# A nanobody against a PucR family transcriptional regulator

The surface covered by this nanobody was a helical stretch of an actinomycete PucR family transcriptional regulator, together with its flanking loops. It mixed aromatic and aliphatic side chains with polar and charged ones. All structures and rankings described here were computed, and none was measured.

Target sequence: MTSVRAGEITSHVALLAGVPDDVRRGFAAQVLGPVLDHDARSGTGLLETLEVFLDESGSWNRTAARLHLHVNTVRYRIGRVAELTGRDPSSFTDRVDLYLALRSR

Starting nanobody: QVQLQESGGGLVQPGSSLRLSCAASGFKGSSPMMHWVRQAPGKGPEWVSIIMAFGYFINYATSVKGRFSISRDNPSKTLYLQMNSLRPEDSAVYYCARGSAEFIDDEITHVHIDYRGQGTQVTVSS

A model of the two together, with the target as the first chain:
Amino acid sequence: MTSVRAGEITSHVALLAGVPDDVRRGFAAQVLGPVLDHDARSGTGLLETLEVFLDESGSWNRTAARLHLHVNTVRYRIGRVAELTGRDPSSFTDRVDLYLALRSR
Amino acid sequence: QVQLQESGGGLVQPGSSLRLSCAASGFKGSSPMMHWVRQAPGKGPEWVSIIMAFGYFINYATSVKGRFSISRDNPSKTLYLQMNSLRPEDSAVYYCARGSAEFIDDEITHVHIDYRGQGTQVTVSS
């Protein structure tokens, strides 16, 4: 069991490292499981698109450019993520949940 | 139980505008993707437009692009279709619907409808 002193926790990476593995995996599975299931069935790359979208601070154009996709394809995929997870990636709180779920895998 | 109820249809002249509404009830959880589909007498259903959750993706059949505009109001759970520059070939029963769709770029490749309403009649004639 890893322990982290409170005075040393100054980032989300350090905070998550203090969470038991089964809790992190459970959180990630509840939030992103439907996206992972969809990608396994279709090969669409929803998870990758979400990761890049969050990394590009929600920019449609930068995400599309980075993935070499049309912007409408990115909009479609992010819309599917929103439907599958029940989270709105334009909402800050929802983005935090999605980001932390990605980091908890 | 999901229920969809369309309204706003009518008899109009070519070039006129109409705004269709769809009141949705019985949804639980997230806002699903929604569609407008139309069916003329003696013809199969024709997909018209899609709006996805939170409005990130909107698209239209080629026959209506530039003339029709889909929107939604999530608090009131209402879907809209603004139809401008109406033509006789737009005459049909219009249904709002819940379902899934697949696109490659701007071209629809597959649509599956889970639920639809009873429809509202739009008739465009001189």

Residues are numbered sequentially along each chain, without an antibody numbering scheme. Of the binder's three recognition loops, CDR1 initially lay against target R80 and E83, CDR2 spanned a patch from N72 to S90 that included W60, and CDR3 met H70, N72 and Y76. Every mutation was in the binder, and each mutant was made from and compared with the incumbent, the best design so far.

## 1. F57R

The CDR2 mutant F57R ranked far worse than the starting design. F57 had rested against target N72, R75 and Y76, whereas the mutant could not be placed reliably. Replacing an aromatic ring with a positive charge beside R75 was probably unfavorable.

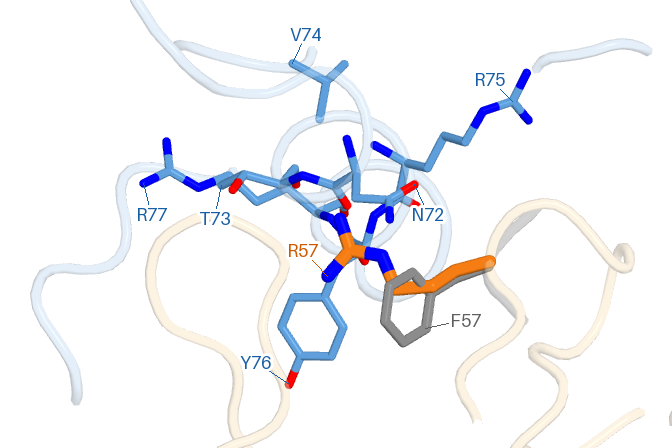
F57R laid onto the earlier pose near target N72, R75 and Y76, with the old side chain gray, the new one orange and target residues blue. In every panel, a dashed line is a polar contact in that particular model; the discussion ignores those that don't recur across predictions.

## 2. A101I

A101I, in CDR3, was predicted to boost binding and entered the incumbent. A backbone hydrogen bond to target Y76 gave way to packing against it, suggesting that the larger hydrophobic side chain suited the ring. Binder F103 also gained contacts with target N72 and T73, although binder A53 lost its hold on target E83.

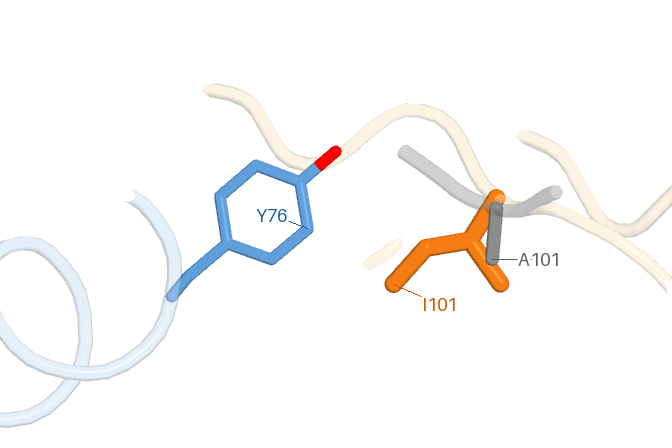
A101I beside target Y76.

## 3. F54L

With F54L in CDR2, the design ranked far lower. F54 had lain against target A82 and D88, and no dependable pose emerged with leucine. Hydrophobicity alone seemed insufficient here, perhaps because the site called for a broad, flat ring.

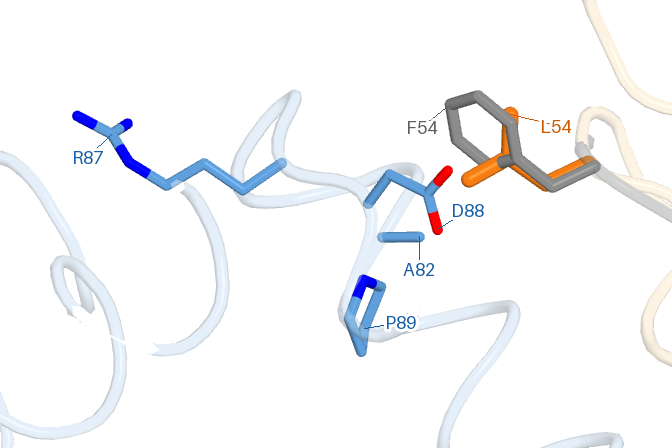
F54L superimposed on the earlier pose, with target A82, R87, D88 and P89.

## 4. F103L

The CDR3 mutation F103L left the ranking essentially unchanged and was not kept. Leucine still met target Y76 but no longer reached N72 or T73, so those contacts appeared dispensable.

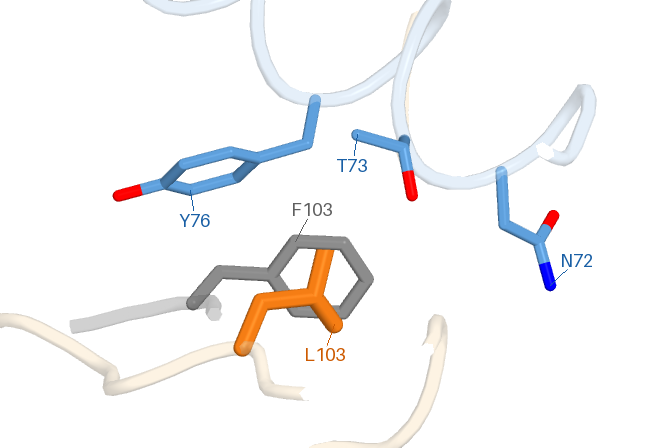
F103L with target N72, T73 and Y76.

## 5. F103N

At the same position, F103N was expected to give a weaker binder. Asparagine, like leucine, touched only target Y76, and binder D106 lost contact with target H70. The contrast with leucine suggested that Y76 preferred a nonpolar neighbor.

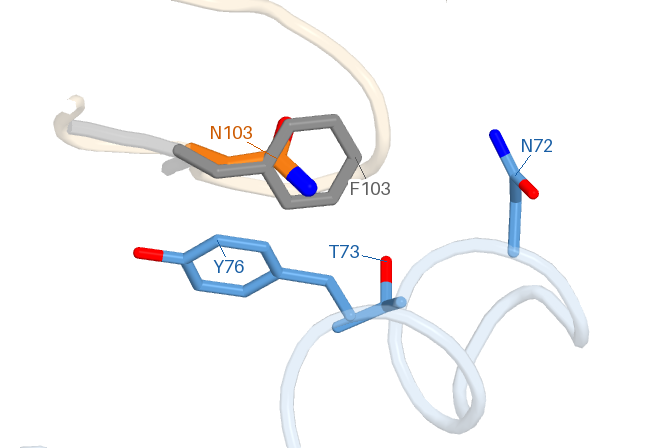
F103N with target N72, T73 and Y76.

## 6. D106H

D106H, further along CDR3, ranked far worse. The aspartate had sat against target H70, while the mutant had no trustworthy placement. A bulkier ring or the loss of negative charge could have been responsible, but the contacts did not distinguish them.

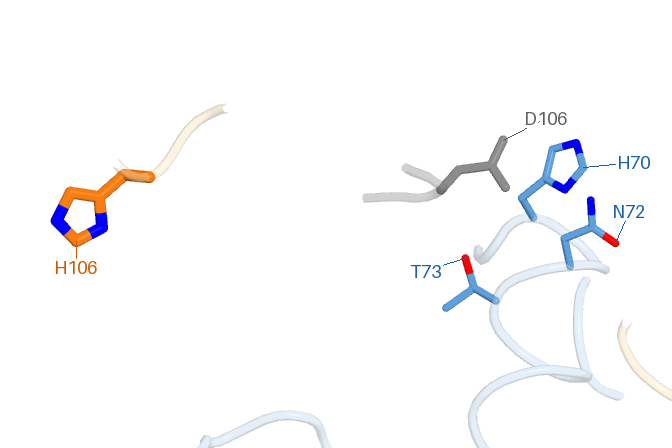
D106H laid onto the earlier pose near target H70, N72 and T73.

## 7. F54Y

The F54Y mutant ranked about level with the incumbent, which stayed in place. Tyrosine preserved the packing against target A82 and D88. Set beside F54L, this pointed to the aromatic ring as the useful feature, with the hydroxyl merely tolerated.

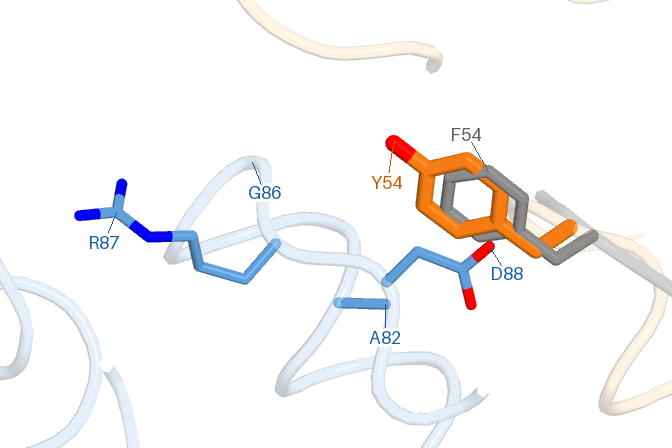
F54Y among target A82, G86, R87 and D88.

## 8. F54N+Y56L

The CDR2 pair F54N+Y56L was predicted to diminish binding. N54 exchanged packing against target A82 and D88 for a hydrogen bond to the G79 backbone. L56 kept contact with target W60, I78 and G79, but lost the tyrosine's packing against P89 and S90 and its hydrogen bonds to D88 and S90. This mutant alone could not apportion the cost.

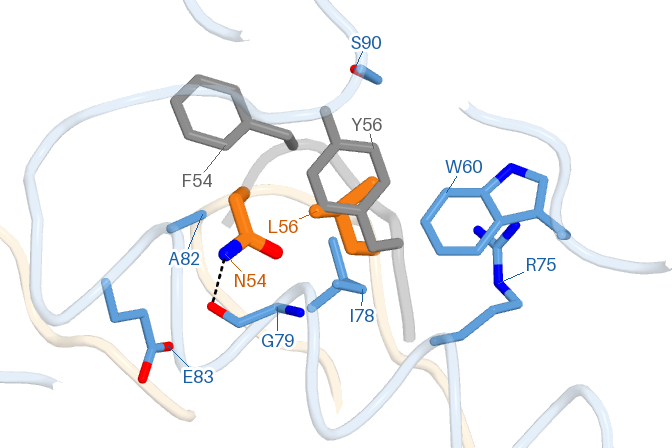
F54N+Y56L with target W60, I78, G79, A82 and S90.

## 9. S31L+Y56L

S31L+Y56L, spanning CDR1 and CDR2, ranked far better and became the incumbent. S31 had only grazed target E83, and L31 found no consistent partner. L56 gave up the tyrosine's hydrogen bonds but nestled against target W60, I78, G79 and P89, a largely nonpolar patch that plausibly suited leucine. Binder A53 also regained its packing and backbone hydrogen bond with target E83. The gain could not be assigned to either mutation alone.

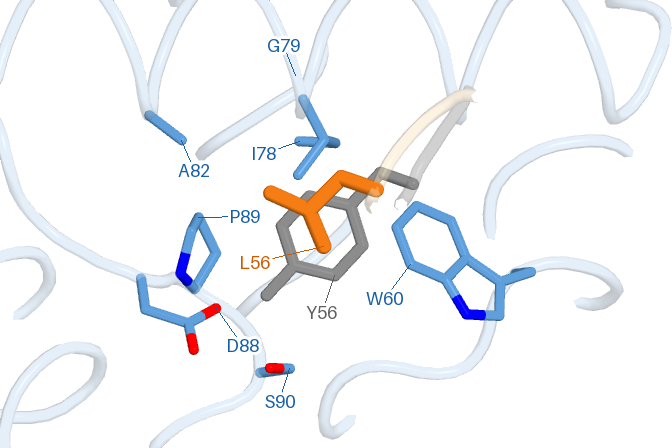
Y56L with target W60, I78, G79, D88, P89 and S90.

## 10. G29F

The CDR1 mutant G29F was expected to be a stronger binder and was carried forward. Neither residue made a lasting contact with the target. Binder L31 now reached target G86, while binder M33, M52 and A53 lost interactions with target E83. The loop may have shifted, but direct contacts did not explain the gain.

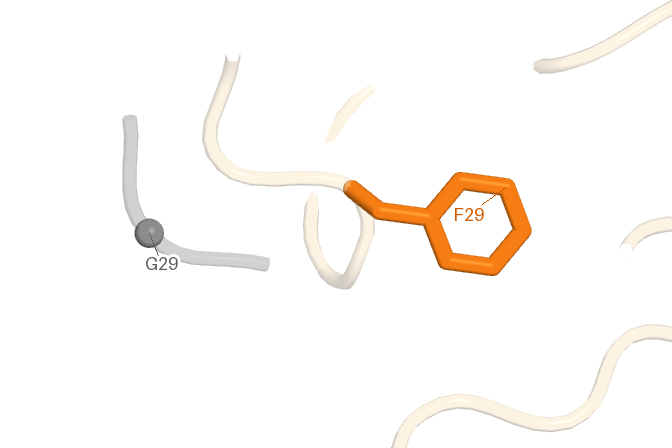
G29F with the old binder laid onto the new pose and no target residue near enough to draw.

## 11. L56Y

Restoring tyrosine with L56Y ranked lower. It retained leucine's contacts, reached target A82 and formed hydrogen bonds to D88 and S90, while binder F54 lost contact with target R87. This single change showed a preference for leucine in this background. The added hydrogen bonds perhaps failed to repay the cost of stripping water from polar groups or disturbing F54.

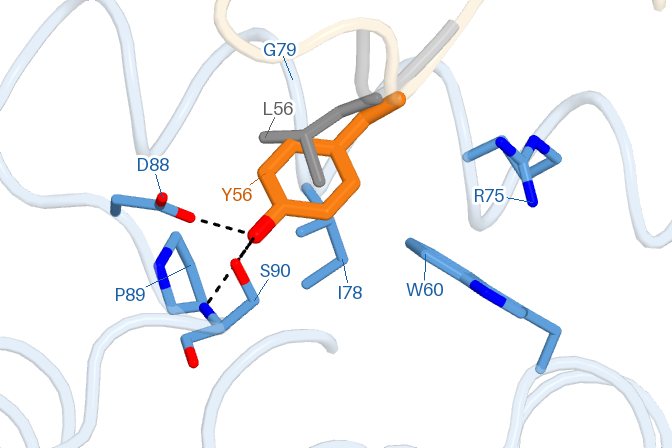
L56Y with target W60, I78, D88, P89 and S90.

## 12. M33E+F54N

Combining CDR1 and CDR2 mutations in M33E+F54N was predicted to diminish binding sharply. M33 had brushed target Y76, R80 and E83, and glutamate put a like charge near E83. N54 lost the ring's contacts with target A82, R87 and D88. Both repulsion and lost packing may have contributed.

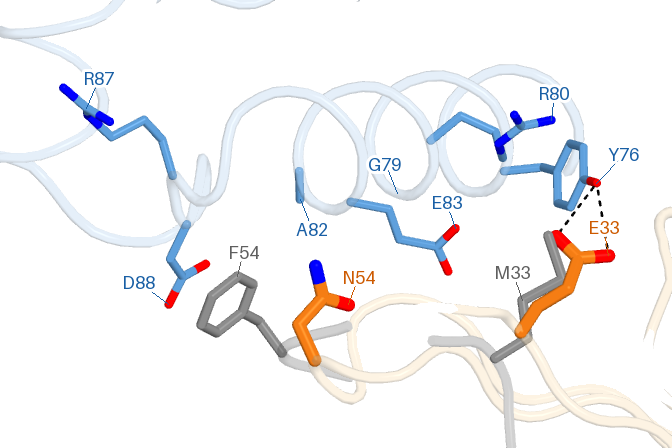
M33E+F54N with target R80, A82, E83, R87 and D88.

## 13. F54A+L56Y

The double mutant F54A+L56Y ranked far worse, and no reliable complex was obtained. Alanine removed the ring that had covered target A82, R87 and D88, probably compounding the penalty already seen for tyrosine beside target W60 and I78.

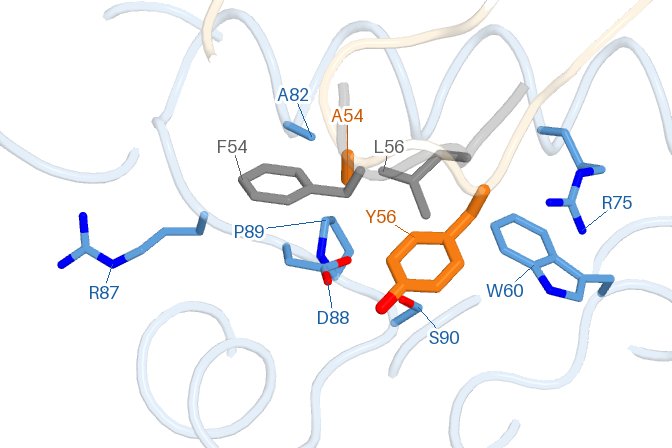
F54A+L56Y superimposed on the earlier pose, with target W60, A82, R87, D88 and P89.

## 14. L56Y+F103M

A much weaker binder was expected from L56Y+F103M. Y56 again formed hydrogen bonds to target D88 and S90 as binder F54 withdrew from target R87. M103 retained target Y76 but released N72 and T73. The decline exceeded that of L56Y alone, for reasons the contacts left unclear.

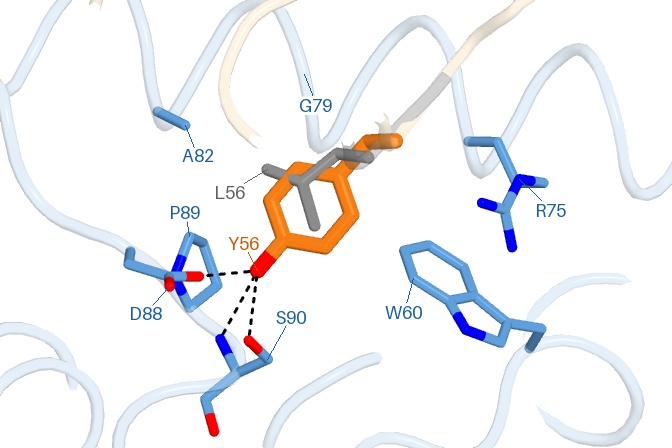
L56Y with target W60, A82, D88, P89 and S90.

## 15. F103M

On its own, F103M ranked about the same as the incumbent and was not adopted. Like leucine, methionine kept only the contact with target Y76, while the backbone of binder D105 gained a hydrogen bond to target T73. The preceding mutant's large penalty therefore seemed to depend on the combination.

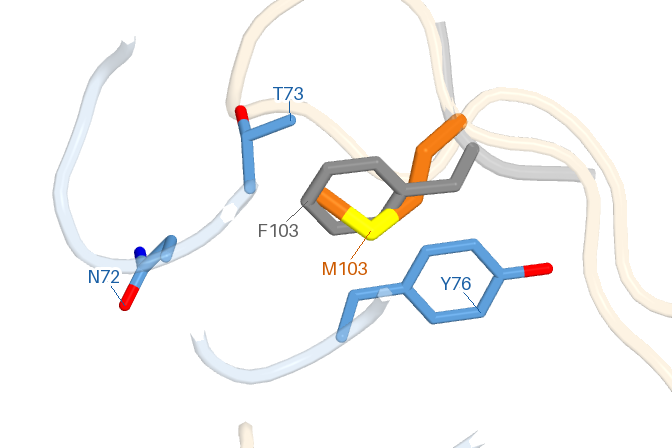
F103M with target N72, T73 and Y76.

## 16. F54N

F54N alone ranked far lower. Without the ring against target A82, R87 and D88, the binder's position became uncertain. A small polar side chain apparently could not replace that packing, and M33E was not needed for a large decline.

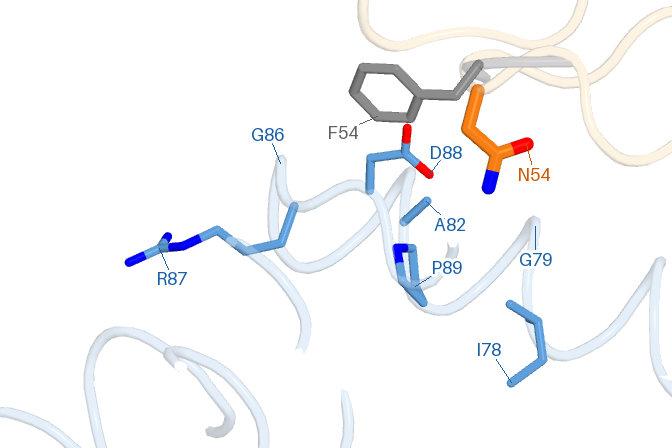
F54N laid onto the earlier pose near target G79, A82, R87 and D88.

## 17. L56N

L56N was predicted to diminish binding greatly. Asparagine kept the backbone hydrogen bond to target R75 and contact with W60, but lost I78, G79 and P89. Since it is close to leucine in size, its polarity was the likely mismatch.

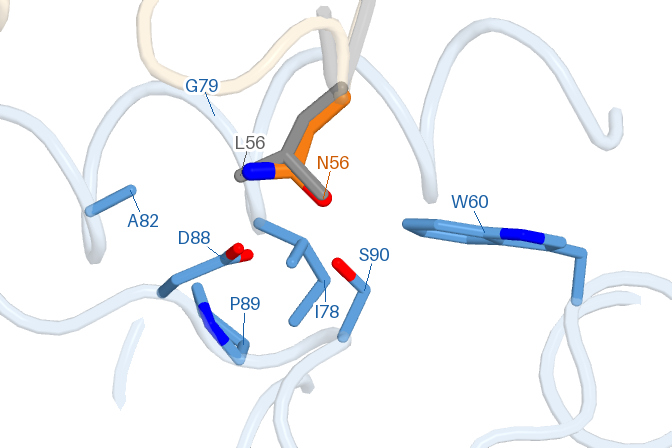
L56N with target W60, I78, G79 and P89.

## 18. L56M

The ranking held steady with L56M, so leucine stayed. Methionine reproduced the packing against target W60, I78, G79 and P89 and the backbone hydrogen bond to R75. The patch appeared to accept aliphatic side chains of different shapes.

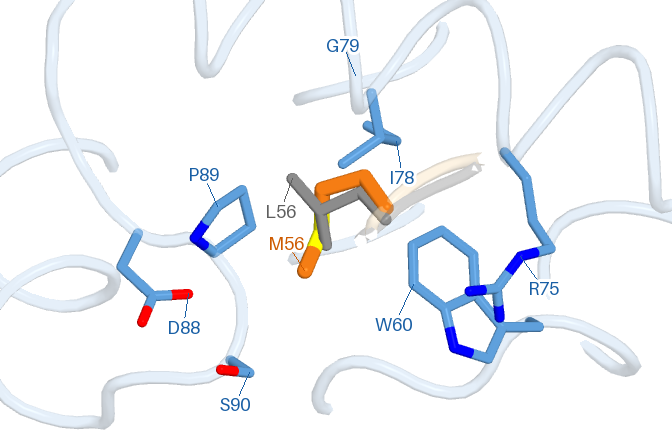
L56M with target W60, R75, I78, G79 and P89.

## 19. P32Y+F103D

P32Y+F103D, in CDR1 and CDR3, ranked far worse. Binder position 32 only skimmed target E83 before and after. D103 lost the packing against target N72, T73 and Y76, making a backbone hydrogen bond to R80 instead. Losing a nonpolar partner for Y76 was a plausible cause, although removing proline could also have altered CDR1.

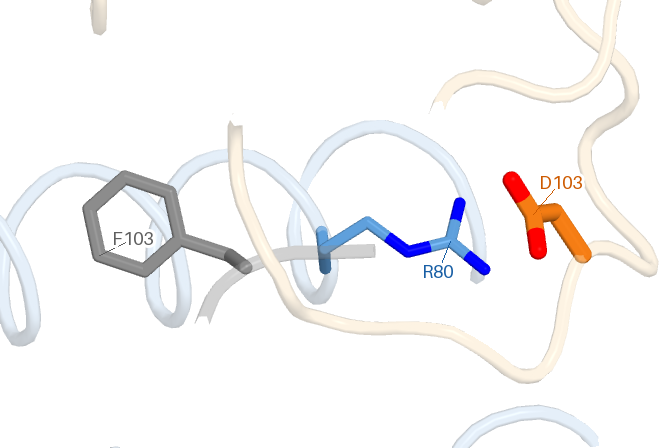
F103D near target R80, with the old binder laid onto the new pose.

## The final design and the target's preferences

The best design was mutant 10, which carried G29F+S31L+Y56L+A101I. It ranked far higher than the start, and its interface was predicted with confidence.

Final nanobody: QVQLQESGGGLVQPGSSLRLSCAASGFKFSLPMMHWVRQAPGKGPEWVSIIMAFGLFINYATSVKGRFSISRDNPSKTLYLQMNSLRPEDSAVYYCARGSIEFIDDEITHVHIDYRGQGTQVTVSS

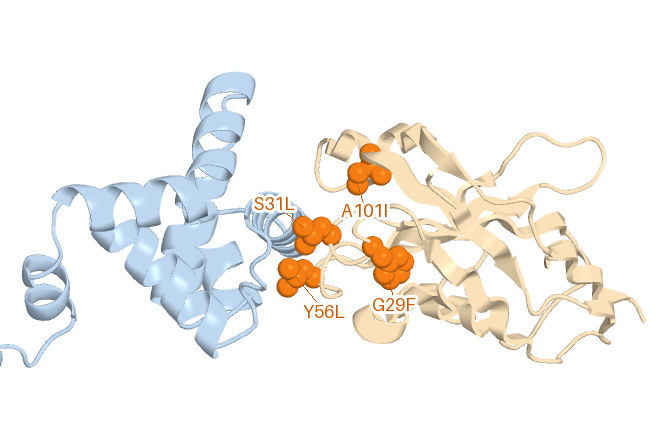
The whole final complex, with the target pale blue, the binder pale orange and side chains that differ from the start as orange spheres.

The predictions favored an interface built around CDR2. Binder position 54 called for an aromatic ring, phenylalanine or tyrosine, against target A82 and D88. Position 56 did best with leucine or methionine against target W60, I78, G79 and P89, outranking a tyrosine that made more hydrogen bonds. F57 covered target N72, R75 and Y76, though only arginine was tried in its place.

In CDR3, the predictions favored nonpolar partners for target Y76: isoleucine at 101, and phenylalanine, leucine or methionine at 103. Aspartate was preferred to histidine at 106, beside target H70. In CDR1, F29 seemed to help indirectly, while the contribution of L31 was never isolated.

The choices to avoid, by these predictions, were nonaromatic residues at 54, asparagine or tyrosine at 56, arginine at 57, small polar residues at 103 and histidine at 106. A negative charge near target E83 was also suspect, although it was never tested alone.